Engineer: The target is O-acyl-ADP-ribose deacylase 1.

Target sequence: MSAGIAAIFKKKFGGVQELLNQHKKTGDVAILKRETRYIYYLISKNKYFHKPTYDNLRKSLEAMKIHCLNNAVTHISMPKIGCGLDRLDWKKVSTMLEEVFEDTNIHITVYTL

Starting minibinder: MTLTILSGPEAARVYERMTRLAERIRAALGLPDDEEQEIVGSANGPEDVYRILDEAEEALDAQ

Predicted structure:
């Protein structure tokens, strides 16, 4: 059944299957394309080691940045990433966002409580 | 680059939709609950986070 829920949802629809087919790993980003918009799913933690790291988040953000630049993305909307179950320090994460995207003209909007 | 942080009731609703969306994807993919995974949306302008969320939710609903 580990393939069960995903297999049931894979049959003819787009979202979950589109993500599964990319076979992305920790330190990367999975991408849903819808018309001229992209939904990025950041993969920042290895499922077996359970140790979230700032390094893995940075790798995912760098992958997202490259895709954004290659596809003329100018605005990114995101939650306060890394601060939920992983409990990363938002000051460090926000500094990382500024560092990764510093050389771009991209506008990032972060939504928080 | 520009970094803008939004808070308040409207921003909180967007944040909660993003969080629930990420949880839906994690569950659908059979990934562990202890995985921090985030939905991030993009646009070609300073537009409509709601449209991004609607499209992501529709993609998952079509699963």
């Amino acid at each position: 059944m580990s393939a069960g829920i995903a297999a049931i949802f894979k049959k003819k629809f787009g979202g979950v299957q589109e993500l599964l087919n990319q076979h992305k790993k920790t330190g990367d980003v999975a991408i849903l394309k819808r018309e001229t918009r992209y939904i990025y799913y950041l993969i920042s933690k290895n499922k077996y080691f359970h140790k979230p790291t700032y390094d893995n988040l940075r790798k995912s953000l760098e992958a997202m940045k490259i895709h954004c630049l290659n596809n003329a993305v100018t605005h990114i909307s995101m939650p306060k990433i890394g601060c939920g179950l992983d409990r990363l320090d938002w000051k460090k994460v926000s500094t990382m966002l500024e560092e990764v995207f510093e050389d771009t003209n991209i506008h990032i909007t972060v939504y928080t409580l | 680059m520009t970094l803008t942080i939004l808070s308040g009731p409207e921003a909180a609703r967007v944040y909660e939709r993003m969080t629930r969306l990420a949880e839906r994807i994690r569950a659908a993919l059979g990934l562990p609950d202890d995985e921090e995974q985030e939905i991030v949306g993009s646009a070609n302008g300073p537009e409509d986070v709601y449209r991004i969320l609607d499209e992501a939710e529709e993609a998952l609903d079509a699963q």

Analyst: The structures and binding effects are all predictions, and they may be mistaken.

Engineer: The first trial changes the binder's Y to A at position 15 and E to Y at position 38. What happens?

Analyst: Predicted affinity is about the same, so the starting design remains our template. In the first helix, Y15 lies against target P79, Y111, T112 and L113, while alanine reaches only Y111. In the second strand, Y38 keeps a backbone bond to target L42 and adds one to G82. A loss and a gain may be cancelling.

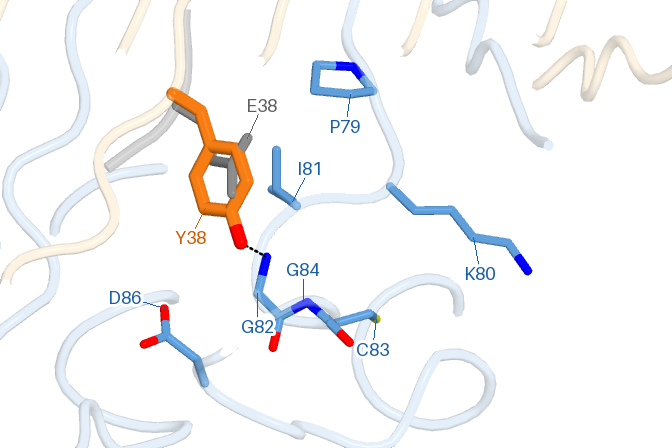
E to Y at position 38 near target I81 and G82, with the old side chain gray, the new one orange and target residues blue. Each close-up shows one of several predicted models, with close polar atoms joined by dashes; only those that persist from model to model count as bonds in the text.

Engineer: What about D to N at position 34 with G to H at 41?

Analyst: Neither help nor harm is expected, and the template stays. Loop residue N34 gains a backbone hydrogen bond with target K45. H41 preserves the strand's bond to target S77 and leans on target I39, so there appears to be room for a side chain.

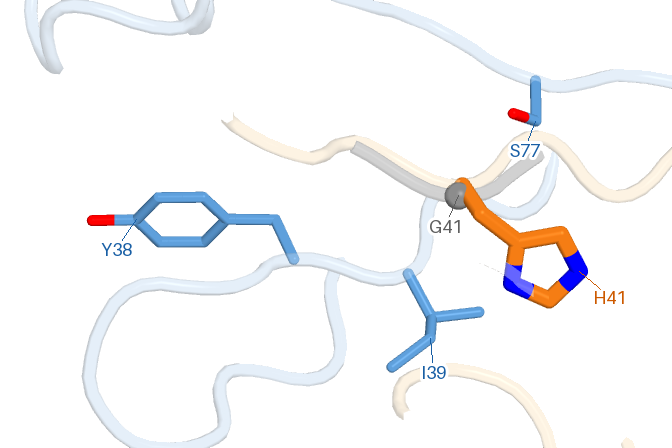
G to H at position 41, with target Y38, I39 and S77.

Engineer: And V to Q at position 14, E to D at 16 and S to Q at 42?

Analyst: Predicted affinity is far lower, and the mutations are dropped. The binder has no reliable placement, so there are no new contacts to read. In the template, helix residue V14 rests on target Y111, E16 grazes L113, and strand residue S42 bonds to the target's Y38 backbone beside V73. Glutamine might be too polar at 14 or too long at 42, but the causes can't be separated.

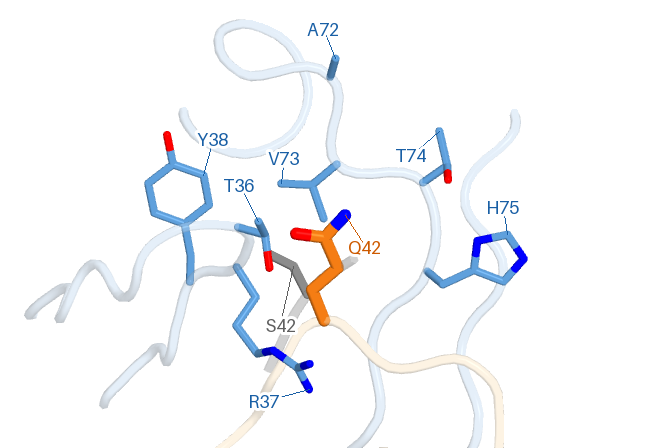
S to Q at position 42, with target Y38, V73 and H75.

Engineer: How do N to K at position 44 and V to L at 49 fare?

Analyst: They leave predicted binding much as it was, so neither is kept. K44 gives up the loop's hydrogen bond to the target's T36 backbone. In the second helix, L49 meets target S77 and Y111 just as valine does, suggesting that a slightly larger hydrocarbon fits.

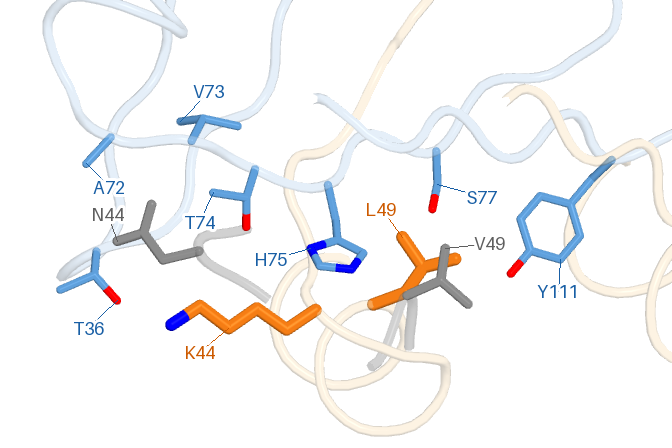
V to L at position 49 and N to K at 44, with target T36, H75, S77 and Y111.

Engineer: Next is T to L at position 2 with S to I at 7.

Analyst: That is expected to hurt, and the template stands. L2 retains the first strand's backbone bonds to target I106 and I108, and loop residue I7 only skims T112 and L113, as serine does. A few contacts shift elsewhere, but none clearly explains the decline.

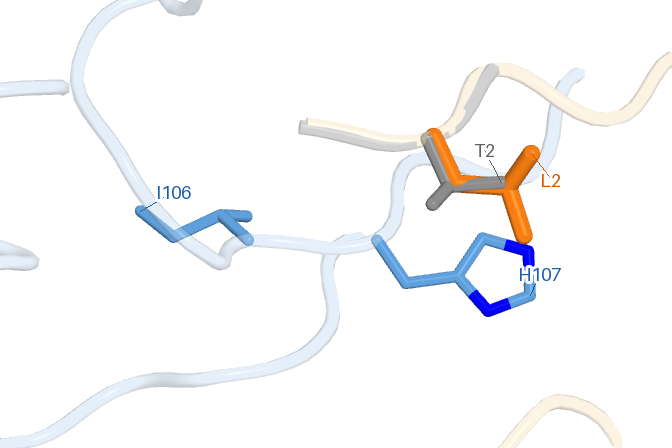
T to L at position 2, with target I106 and H107.

Engineer: What of V to A at position 14 and A to E at 59?

Analyst: The pair is predicted to diminish binding and is set aside. A14 still touches target Y111, though alanine offers less surface to the ring. In the second helix, E59 trades a backbone bond to target G15 for a salt bridge with R34. The added charge pairing isn't enough to rescue this combination.

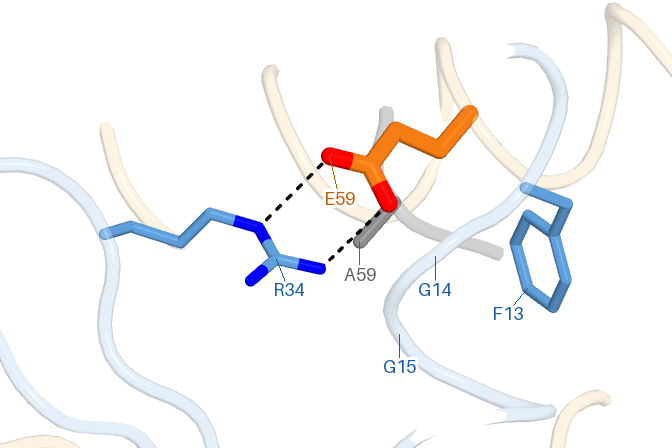
A to E at position 59, with target G15 and R34.

Engineer: Take M to Q at position 1, E to P at 35 and E to Q at 47.

Analyst: Predicted affinity hardly moves, so we keep the template. Q1 holds on to target F101 and the T104 backbone but loses methionine's contacts with E98 and I108. P35 lets go of target K45, and position 47 has no lasting target contact either way. The lost contacts seem dispensable here.

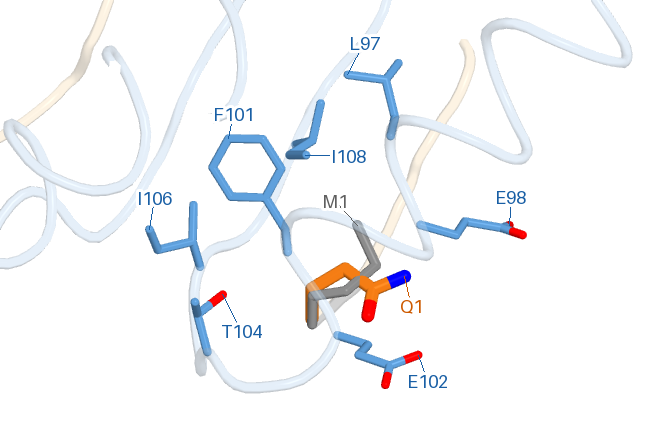
M to Q at position 1, with target E98, F101, T104 and I108.

Engineer: And R to Y at position 51 with A to P at 59?

Analyst: Predicted affinity is lower, and both are discarded. Y51 removes a positive charge from beside target R37, but also loses that contact. P59 no longer bonds to target G15, and binder A56 and Q63 lose touch with target I39 and V16. Proline lacks a backbone NH and may distort the helix's end.

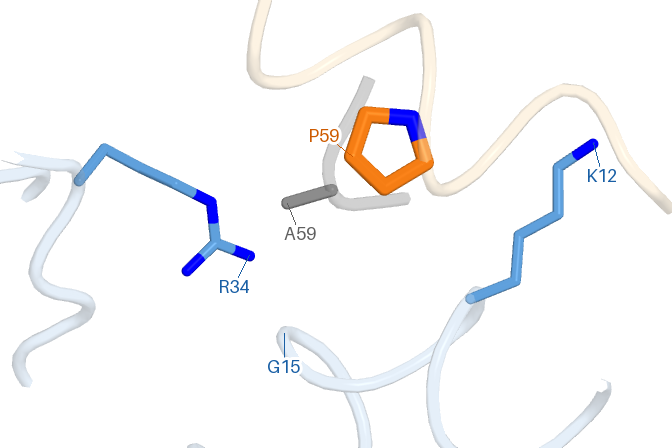
A to P at position 59, with target K12, G15 and R34.

Engineer: What comes of T to R at position 19 and E to R at 36?

Analyst: They are predicted to boost binding, and this becomes the template. Loop residue E36 sits against target D86, acid beside acid. R36 forms a salt bridge there and bonds to the target's L85 backbone, despite approaching positive K45. Helix position 19 makes no persistent target contact before or after, so the charge reversal is the likelier cause, though it isn't isolated.

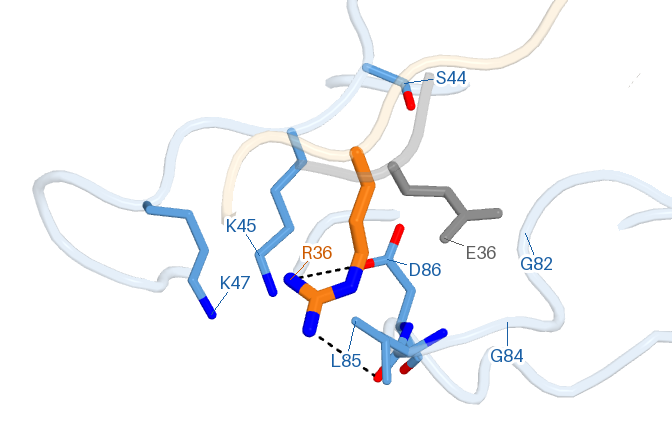
E to R at position 36, with target K45, L85 and D86.

Engineer: Now V to I at position 14 and G to L at 41?

Analyst: Predicted affinity is higher, and both join the template. I14 stays on target Y111 with a larger nonpolar side chain. L41 keeps the backbone bond to target S77 and adds contact with target I39. Histidine reaches that residue too, without a predicted gain, so leucine's hydrophobicity may matter, or the benefit may come from I14.

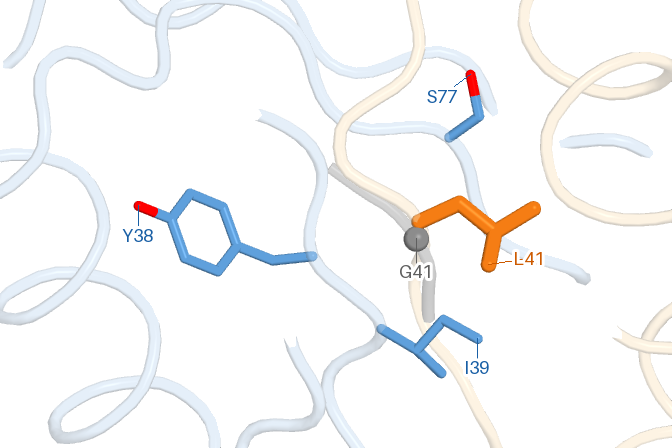
G to L at position 41, with target Y38, I39 and S77.

Engineer: How about Y to F at position 15, R to Q at 36 and A to E at 56?

Analyst: No real change in binding is expected, and none is adopted. F15 keeps all of tyrosine's partners, so the hydroxyl looks unnecessary. In this template R36 only brushes the target, as does Q36, which casts doubt on its earlier salt bridge. In the second helix, E56 leaves target F13 for I39 and a salt bridge with R34.

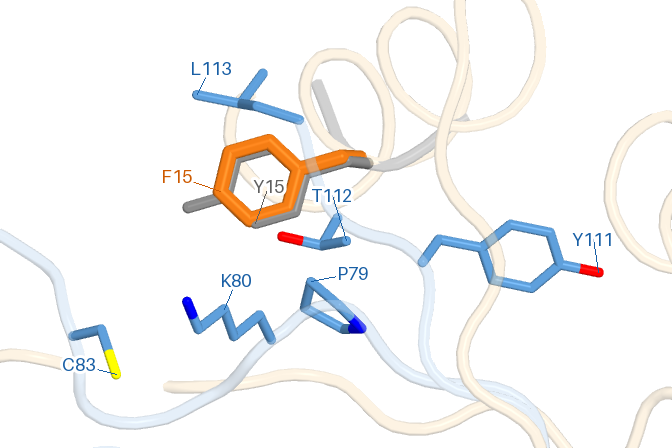
Y to F at position 15, with target P79, K80, Y111 and L113.

Engineer: What do Q to F at position 37 and V to H at 49 do?

Analyst: They are expected to hurt badly, so the template is unchanged. Loop residue F37 still meets target Y41 and adds I43, while H49 gains a hydrogen bond to target Y111. Nearby, however, binder A43 and N44 lose contacts with target S77 and H75. A polar ring may fit poorly where valine and leucine are tolerated, though F37 could also be responsible.

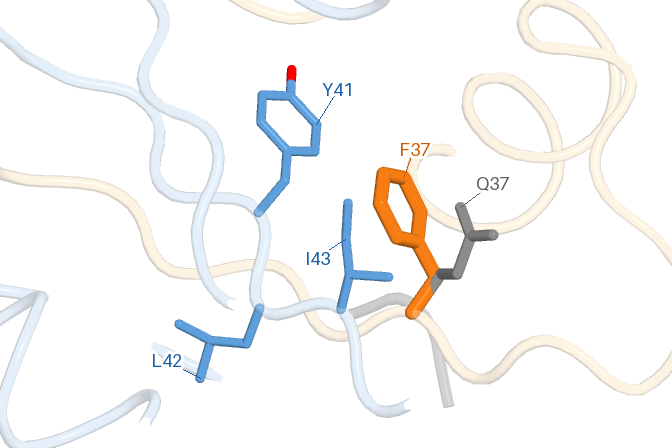
Q to F at position 37, with target Y41, L42 and I43.

Engineer: Consider S to A at position 7, E to Y at 38 and E to L at 55.

Analyst: This set is expected to help and becomes the template. Glutamate at 38 touches target I81 and bonds to G82, whereas tyrosine spreads across L42, S44, I81 and L88, a largely nonpolar patch suited to a ring. Helix residue L55 replaces a salt bridge to target R34 with packing against R34 and E35, and A7 remains peripheral. Y38 brings no net predicted gain when paired with A15 in the first trial, so its benefit may depend on the other residues.

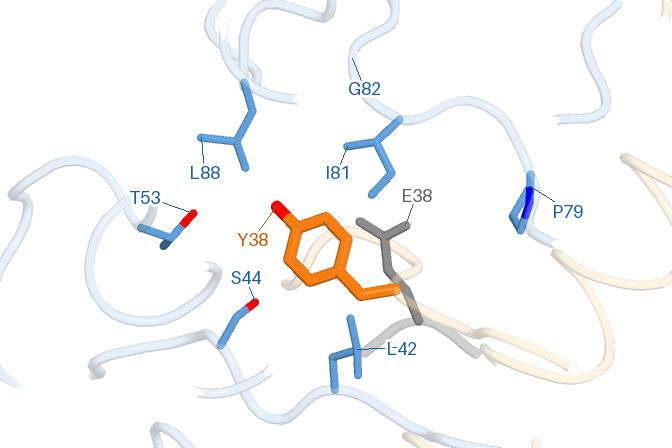
E to Y at position 38, with target L42, S44, I81 and L88.

Engineer: And Y to H at position 15 with L to Q at 41?

Analyst: Predicted affinity falls, and neither is retained. H15 bonds to the target's Y111 backbone but loses packing against K80 and Y111. Q41 keeps leucine's partners while placing a polar amide against target I39. Poorer hydrophobic contact at either site could account for it.

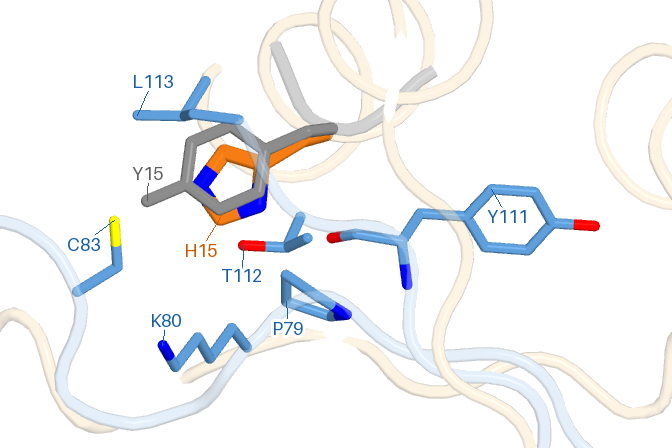
Y to H at position 15, with target P79, K80, Y111 and L113.

Engineer: What about L to Q at position 3 and A to T at 59?

Analyst: Predicted binding holds level, so the template stays. Strand residue Q3 exchanges packing on target I108 for hydrogen bonds with S94. T59 hydrogen-bonds to target R34 and loses the G15 backbone bond, so losing that bond need not explain the earlier declines involving position 59.

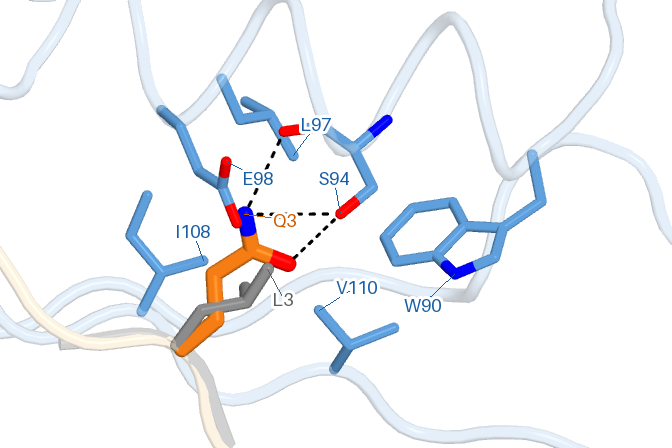
L to Q at position 3, with target S94 and I108.

Engineer: Then E to G at position 16 and E to H at 35?

Analyst: Predicted affinity is essentially unchanged, and they aren't carried forward. G16 loses the helix's glutamate contact with target L113, while loop residue H35 keeps K45 and adds S44. Neither glutamate appears essential.

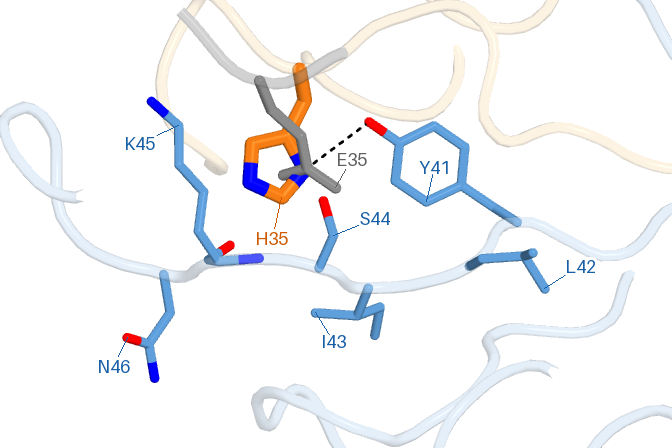
E to H at position 35, with target S44 and K45.

Engineer: Which design is best overall?

Analyst: The template from trial 13, with far higher predicted affinity than the start and a confidently modelled interface. It carries A7, I14, R19, R36, Y38, L41 and L55.

Its sequence: MTLTILAGPEAARIYERMRRLAERIRAALGLPDDERQYIVLSANGPEDVYRILDLAEEALDAQ

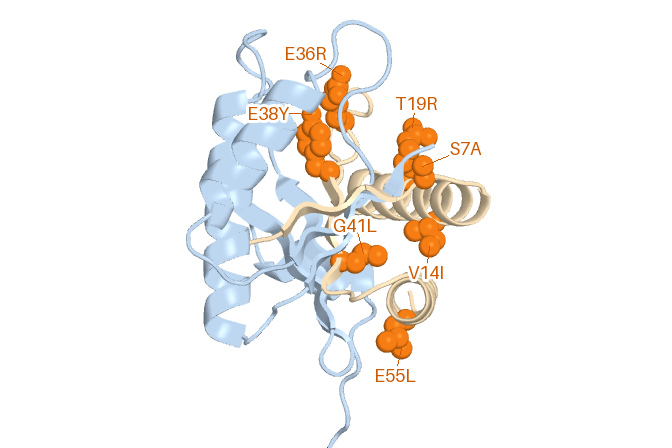
The final complex, with the target pale blue, the binder pale orange and the side chains that differ from the start as orange spheres.

Engineer: What does this target want from a binder?

Analyst: The predictions favor two strands paired with the target's backbone. Binder positions 2, 4 and 6 run along target I106 to T112, and positions 38 to 43 bond to target Y38, Y40, L42, H75 and S77. Mostly nonpolar side chains surround them: binder V40 against target M64, I76 and M78, L41 on target I39, and Y38 by I81 and L88. Binder I14, Y15, M18 and V49 gather around target Y111, while I25 and L29 cover L19 and Y41.

At binder position 36, arginine or glutamine looks preferable to an acid near target D86, although the final R36 lies by R87 and L88 without that salt bridge. Positions 1, 3, 16 and 35 seem tolerant. The predictions argue against small or polar residues at 14, histidine at 15 or 49, glutamine at 41 or 42, and proline or glutamate at 59, with the caution that each appears only alongside other mutations.